Designing a minibinder against an Actinomycetota Clp R domain-containing protein

The binder covers a surface of the target, a Clp R domain-containing protein from Actinomycetota, where helices and a long loop bring together nonpolar side chains bordered by arginines and lysines. The 63-residue minibinder meets it mainly through helices 1 and 3. All structures here are computer models, and every effect on binding is predicted from them rather than measured.

Target sequence: MFEKFTAGARTTVTRALEEARLRGDRRIGTEHLLLGILHEPDSAAVRCLGIDLDDARTALADLDRSALAAIGIDVRGVERPPVPASRKRTPFTSGARSVLPRALGEVKQTGGRRLGPEHLLLALLDRERPDPAAELLGLLGVDRTAVRQRLRETDAAA

Starting binder: ETPFERRVRRAYELLAEYVEEKMREGETPTAREMTRFLRRRGFSRFIAANVTHWIQFEMRAEQ

Computed backbone of the complex, before any changes:
């Protein structure tokens, strides 16, 4: 019987949902999946990334401000309210939906048996601008090639 | 996109459509029903289980 997700991957998606809702976002995007990964600081994924959750949240808020400013919208002092707890669904964006096929491909390529946060991260590292995760990683100065290499070396050694 | 990734994407599309139709009818399919739907269509246990689990996150009400 194949396992569905590791506990870590399950936590990642759960935390991504929470991050989306706290931001007032109606869909779970690749940026939220990245934040979700950062909720597990002891994971191999986070150790390979070398960034922390608070810095990523700040960077994401800066991206929002910059995007709105570029189209002439000034949101100084305005914050979106969190999504109410009574909302029934928060679907994935199309970009976030594309993460699953790629992440399962990584499980298969590395001989793994379960989807873990490292596979989700590998899939996110393959995203290209203007994808929100790619933008966020770029703003944070993440060397995506180096992180990808470290992740695959860690997986192969196991 | 590899052939495997294309197959996962296809499984996702089919299951999402199935779930949407069921919910329109006032039903919420179980994980077992969702997995069986994909298995009957020739998807592996690995694909069916993971796609089912992923879509279940979209279906969840708030905690």
């Amino acid at each position: 019987m194949f396992e569905k997700f590791t506990a870590g991957a399950r936590t990642t998606v759960t935390r991504a949902l929470e991050e989306a809702r706290l931001r007032g976002d109606r869909r779970i995007g690749t940026e939220h999946l990245l934040l979700g990964i950062l909720h597990e600081p002891d994971s191999a994924a986070v150790r390979c990334l070398g960034i922390d959750l608070d810095d990523a949240r700040t960077a994401l808020a800066d991206l929002d401000r910059s995007a709105l400013a570029a189209i002439g919208i000034d949101v100084r002092g305005v914050e979106r309210p969190p999504v109410p707890a009574s909302r029934k669904r928060t679907p994935f964006t199309s970009g976030a939906r594309s993460v699953l096929p790629r992440a399962l491909g990584e499980v298969k390529q590395t001989g793994g048996r379960r989807l873990g946060p490292e596979h989700l991260l590998l899939a996110l590292l393959d995203r290209e601008r203007p994808d929100p995760a790619a933008e966020l990683l770029g703003l944070l100065g993440v060397d995506r090639t180096a992180v990808r290499q470290r992740l695959r070396e860690t997986d192969a050694a196991a | 996109e590899t052939p495997f990734e294309r197959r996962v994407r296809r499984a996702y599309e089919l299951l999402a459509e199935y779930v949407e139709e069921k919910m329109r009818e006032g039903e919420t399919p179980t994980a077992r029903e969702m997995t069986r739907f994909l298995r009957r269509r020739g998807f592996s246990r690995f694909i069916a289980a993971n796609v089912t689990h992923w879509i279940q996150f979209e279906m969840r009400a708030e905690q």

Replacements are always in the binder. Each mutant is made from and compared with the running best, initially the starting design.

1. What does Y12Q/F57M do, when Y12 in helix 1 lies against target R97 and F57 in helix 3 covers target F5, R10, V13 and F92? Result: A large predicted loss. The binder cannot be placed reliably. Removing both rings may cost too much packing in this sequence context.

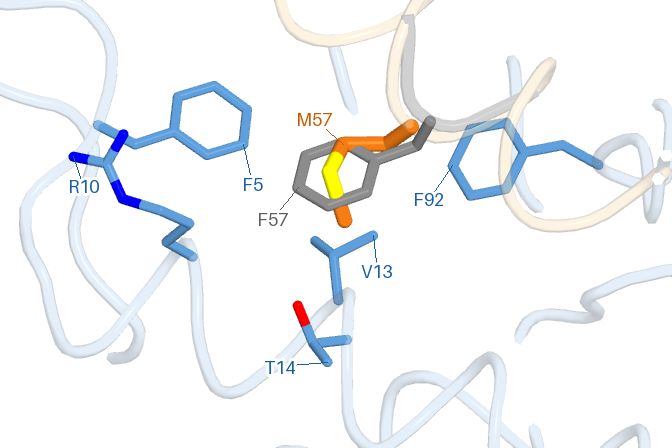
F57M is overlaid on the earlier pose, with the old side chain gray, the new one orange and target F5, R10, V13 and F92 blue. The close-ups each come from a single predicted structure, whose polar contacts are dashed; the description keeps to bonds found in a majority of the models.

2. What if the same helix 3 replacement comes as F57M/R60L, also changing a loop arginine that grazes target K88 and R89? Result: The mutant is a far poorer predicted binder. With no dependable model of the complex, the contacts cannot say why.

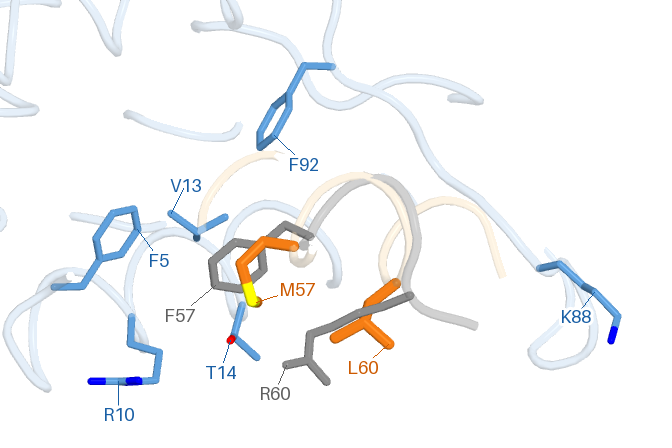
F57M/R60L is overlaid on the earlier pose near target F5, V13, K88 and F92.

3. Binder E5 in helix 1 forms a salt bridge with target R102, while in helix 3, R45 brushes target M1 and E58 bonds to target R97 and the F92 backbone. How does E5P/R45E/E58L fare? Result: It is predicted to weaken binding greatly. Its placement is uncertain, plausibly because neither proline nor leucine can reproduce those glutamate bonds.

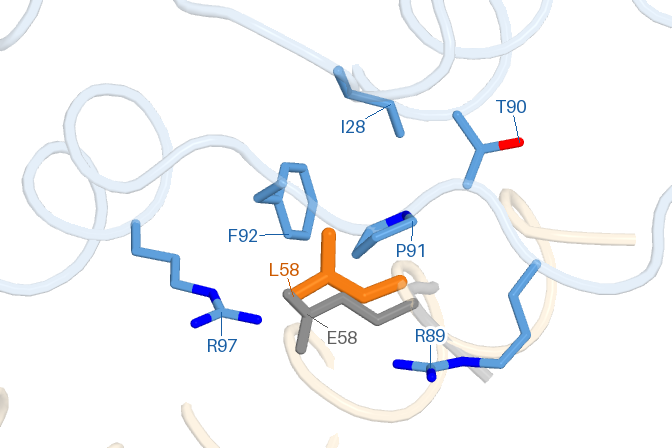
E58L is overlaid on the earlier pose beside target P91, F92 and R97.

4. What follows from R45Q/F57I/E58K, which alters helix 3 where it meets target M1, the F5/V13 patch and R97, respectively? Result: The mutant underperforms badly in silico, with no clear binding mode. Lysine may be repelled by target R97, although the other replacements could contribute.

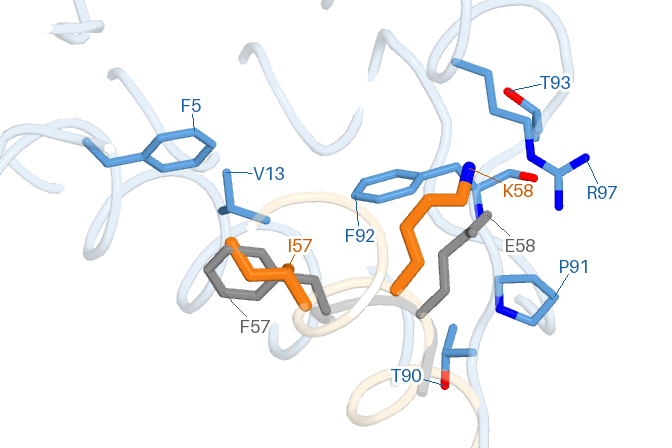
F57I/E58K is overlaid on the earlier pose near target V13, F92 and R97.

5. Binder R9 in helix 1 skims target P101, and A49 in helix 3 has no regular partner. What happens when they change along with the F57 ring, in R9P/A49R/F57M? Result: The set is predicted to destabilize the complex severely. No trustworthy arrangement emerges, and a proline disrupting helix 1 is one possible cause.

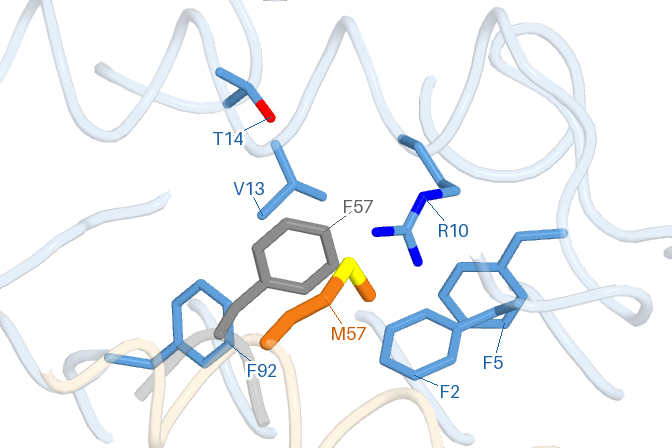
F57M is shown with target F5, R10, V13 and F92.

6. How does F57Y/R60F do, adding a hydroxyl to the ring against target V13 and F92 and replacing the arginine near target K88? Result: Predicted binding is much weaker. The binder's position is unresolved, but a hydroxyl could be costly to bury on this nonpolar patch.

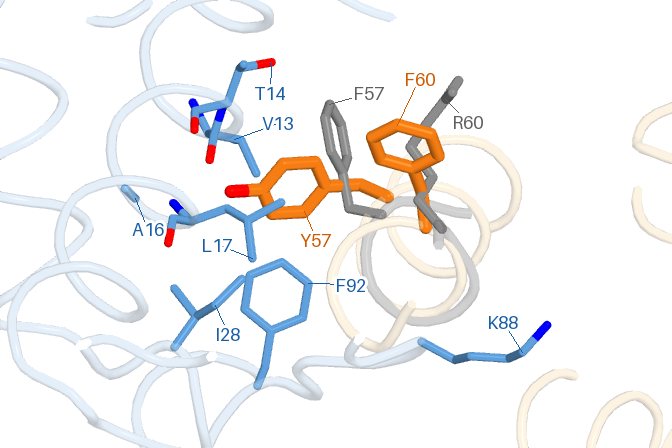
F57Y/R60F is overlaid on the earlier pose near target V13, L17, K88 and F92.

7. What comes of Y12A/A61Q, which trims the ring resting on target R97 and enlarges a loop residue lightly touching target R87 and K88? Result: This is a much poorer predicted binder. It docks differently, with A12 just reaching target I71 and Q61 lacking a consistent partner. Alanine may be too small to hold helix 1 at its original site.

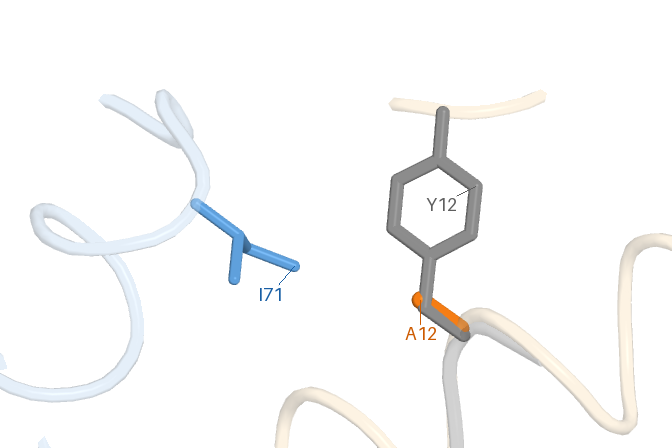
Y12A is shown near target I71, with the old binder overlaid on the new pose.

8. What is the effect of E5Y/E58D, which replaces the glutamates paired with target R102 and R97? Result: The predicted loss is large, and the docking is uncertain. Tyrosine lacks the charge, while aspartate keeps it but may fall short of the target's F92 backbone.

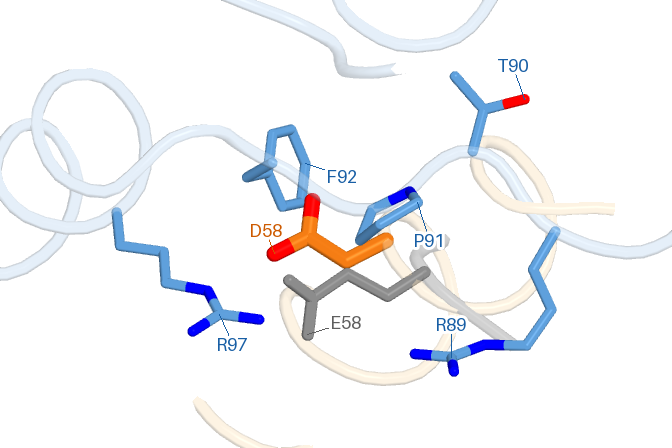
E58D is overlaid on the earlier pose beside target P91, F92 and R97.

9. In helix 1, binder F4 rests on target L104, G105 and K108, and E5 pairs with target R102; N50 in helix 3 meets target K4, F5 and L104. How does F4Q/E5Q/N50F fare? Result: It underperforms by a wide margin in silico. No convincing complex forms in the model, and lost packing, lost charge or crowding at binder position 50 could each be responsible.

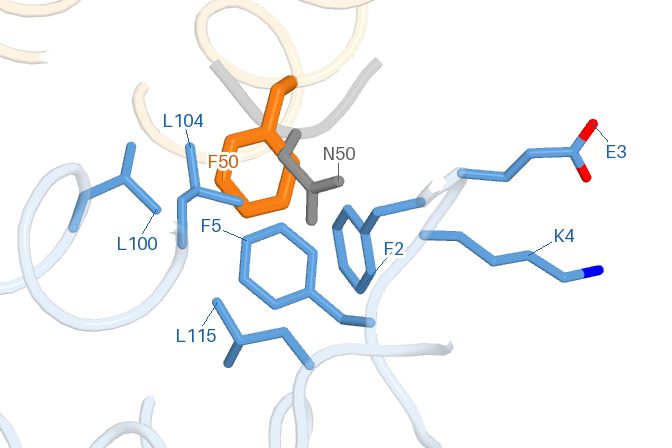
N50F is shown among target K4, F5, L104 and L115.

10. What about M59I/R60F/E62V, at the end of helix 3 and in the following loop, where the old residues only graze target R21 and S86 to K88 or R89? Result: It is predicted to weaken binding sharply, leaving the binder without a reliable position. Such light contacts do not explain so large a change.

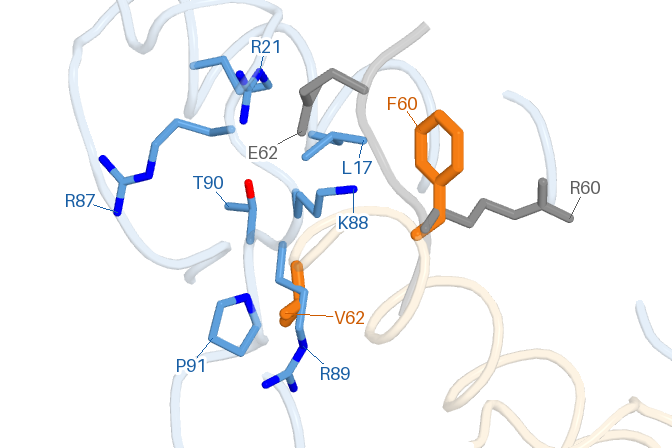
R60F/E62V is overlaid on the earlier pose near target L17, R21, R87 and K88.

11. What does F4M/E58Y/E62A do, changing the ring on target L104, the glutamate bonded to target F92 and R97, and a loop glutamate near target R21? Result: Predicted binding falls steeply, and no orientation is well supported. Removing acidic groups may suit this arginine-rich surface poorly.

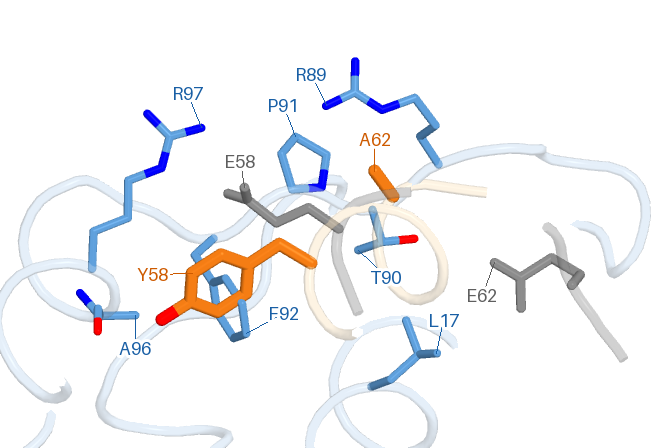
E58Y/E62A is overlaid on the earlier pose near target R89, F92 and R97.

12. Binder W54 in helix 3 nestles among target F5, V13, L33, F92, L100 and L120, while E62 brushes target R21, S86 and R87. How does W54F/E62Q compare? Result: It is predicted to destabilize the complex greatly. The binder shifts, putting F54 against target I73 and leaving Q62 without lasting contact. Phenylalanine probably underfills the tryptophan's pocket, though it is not tested alone.

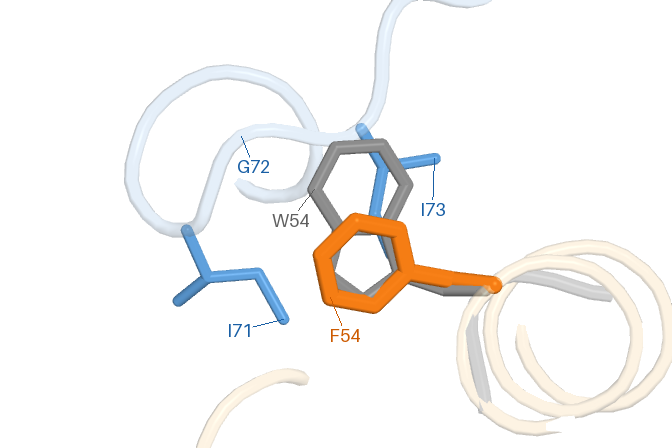
W54F is shown by target I71, G72 and I73, with the old binder overlaid on the new pose.

13. What happens with Y12Q/H53M/F57M, which combines the replacements of mutant 1 with a change to the helix 3 histidine lying against target F5 and R10? Result: The mutant is a better predicted binder and becomes the running best. Q12 hydrogen-bonds to the target's R97 backbone and touches its L100 and P101. M53 meets target K4 and F5, and M57 meets target V13 and F92. Only H53M separates this from mutant 1, so it makes the difference in this background, perhaps because flexible, nonpolar methionine fits the patch better than histidine.

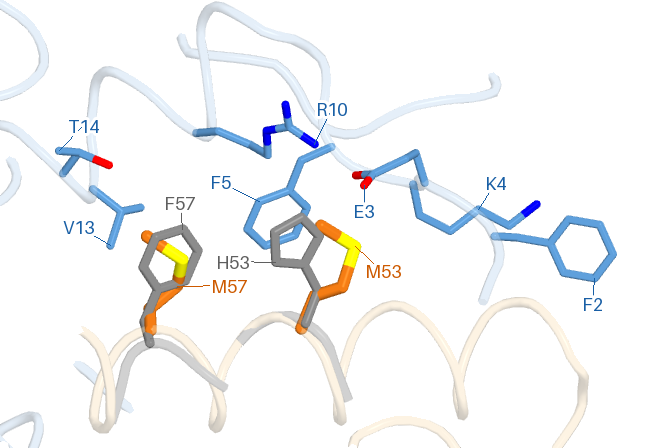
H53M/F57M is shown with target K4, F5, R10 and V13.

14. How does V8T/Q12Y fare, changing a helix 1 valine against target P101 and L104 and the glutamine bonded to the target's R97 backbone? Result: A large predicted loss. T8 keeps only target P101, and Y12 contacts and hydrogen-bonds to target R97. Elsewhere, binder W54, M57 and E62 lose their respective contacts with target V99, F92 and R21. A more polar position 8 or a bulkier position 12 may unsettle the wider interface.

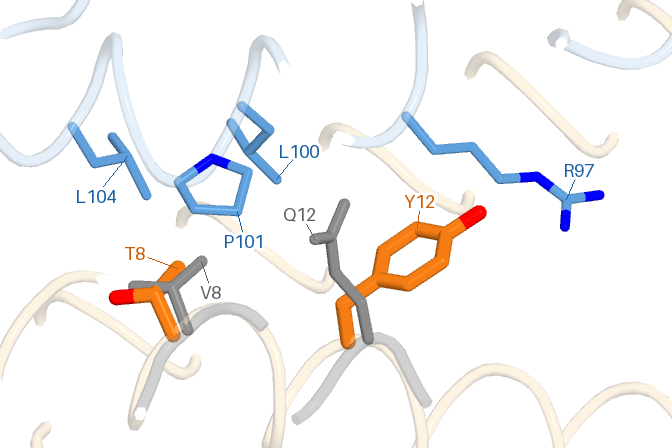
V8T/Q12Y is shown with target R97, L100, P101 and L104.

15. What follows from E5A/A61S, when E5 lies on target P101 and pairs with target R102, and A61 merely skims target K88? Result: The mutant underperforms severely in silico and cannot be positioned with confidence. Loss of the glutamate's salt bridge and packing seems the likelier cause.

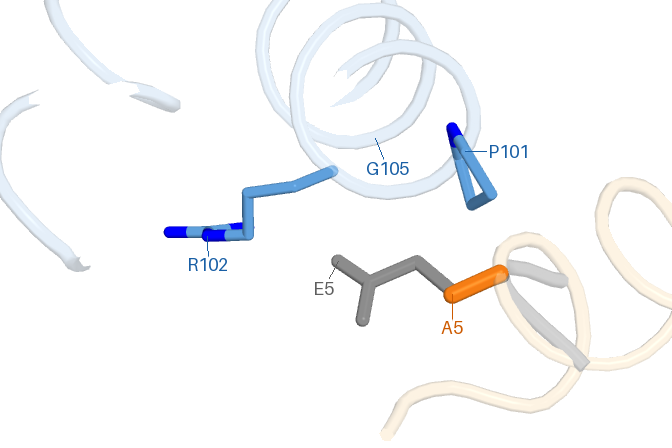
E5A is overlaid on the earlier pose beside target P101, R102 and G105.

16. What does M53N/M57L/R60Y do, replacing the methionines on target K4, F5, V13 and F92 and the arginine grazing target T14, L17 and K88? Result: It is a far poorer predicted binder, with no settled binding mode. Polar asparagine and branched leucine may follow this surface less well than methionine does.

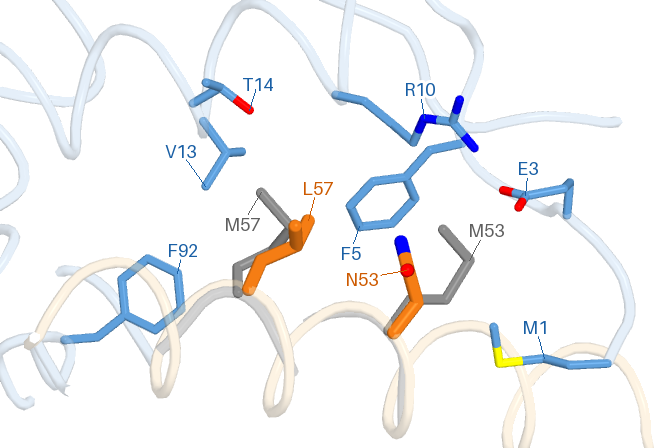
M53N/M57L is overlaid on the earlier pose near target F5, R10, V13 and F92.

17. Binder E13 in helix 1 has no regular partner, and R60 sits loosely by target T14, L17 and K88. How does E13D/R60L compare? Result: It outperforms the running best in silico, and both replacements are kept. D13 forms a salt bridge with target R97, while L60 rests on target L17 and hydrogen-bonds through its backbone to target R21. Binder F46 and A49 gain contact with target F5, and N50 with target T6. Either the charge pairing or the nonpolar contact could account for the gain, though mutant 2 shows that R60L is no guarantee of one.

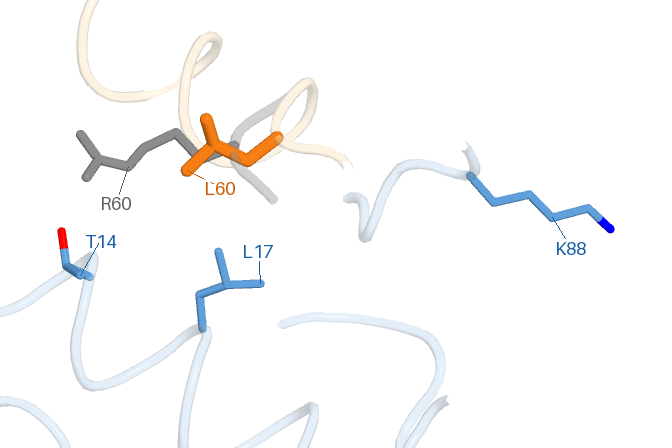
R60L is shown with target T14, L17 and K88.

18. What is the effect of Q12M/N50G, replacing the glutamine bonded to the target's R97 backbone and the asparagine against target T6, L104 and L115? Result: Predicted binding is about unchanged, and the running best stays. M12 lies along target R97, L100 and P101, while G50 makes only faint contact. Binder M57 trades target F92 for R10 and T14, and L60 loses target L17 and R21. The new packing may offset what is lost.

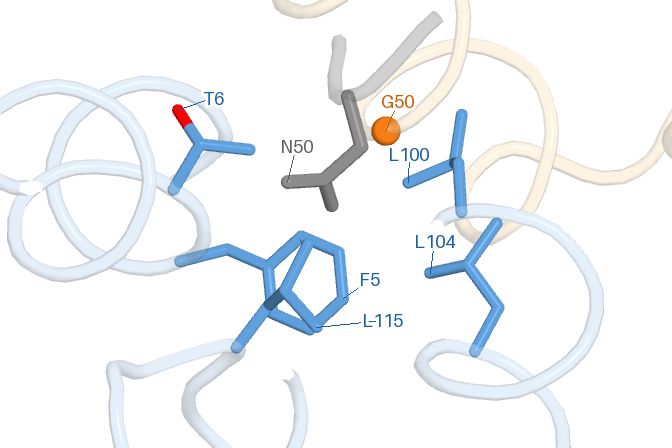
N50G is shown among target F5, T6, L104 and L115.

19. What comes of E5H/Q12Y, which changes the helix 1 residues bonded to target R102 and the R97 backbone? Result: The pair is predicted to weaken binding greatly. H5 still touches target P101 and R102, and Y12 touches target R97, but the salt bridge and backbone hydrogen bond are gone, which may explain the loss. Binder M53 and M57 gain contact with target F5 and R10, respectively, while F46 and A49 lose target F5 and N50 loses target T6.

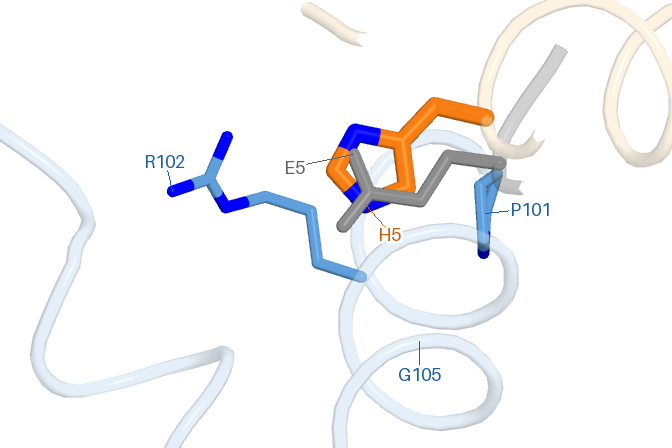
E5H is shown with target P101, R102 and G105.

The overall best is mutant 17, carrying Y12Q/E13D/H53M/F57M/R60L. It is a far better predicted binder than the starting design, and its interface is modelled with confidence.

Final binder: ETPFERRVRRAQDLLAEYVEEKMREGETPTAREMTRFLRRRGFSRFIAANVTMWIQMEMLAEQ

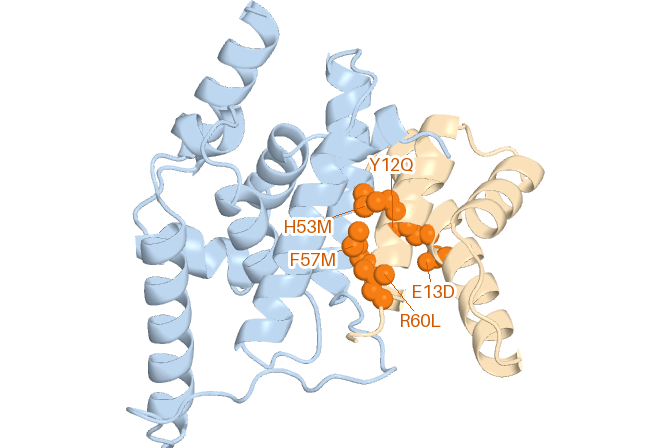
The final complex shows the target in pale blue and the binder in pale orange, with side chains that differ from the start as orange spheres.

The predictions favor a nonpolar center on binder helix 3: tryptophan at 54 in the pocket around target L33, F92 and L100, and methionines together at 53 and 57 over target V13. Binder F4, V8 and F46 cover target L104, and leucine at 60 extends the packing to target L17.

Around that center, they favor acidic residues facing target arginines, with binder E5, D13 and E20 pairing with target R102, R97 and R89, and side chains that hydrogen-bond to the target backbone, as binder Q12 and E58 do. Methionine at 12 with glycine at 50 is tolerated. Because replacements come in groups, individual blame is uncertain, but the predictions argue against replacing binder F4, E5 or E58, shrinking W54, restoring tyrosine at 12, putting proline within helix 1, or changing F57 while H53 remains.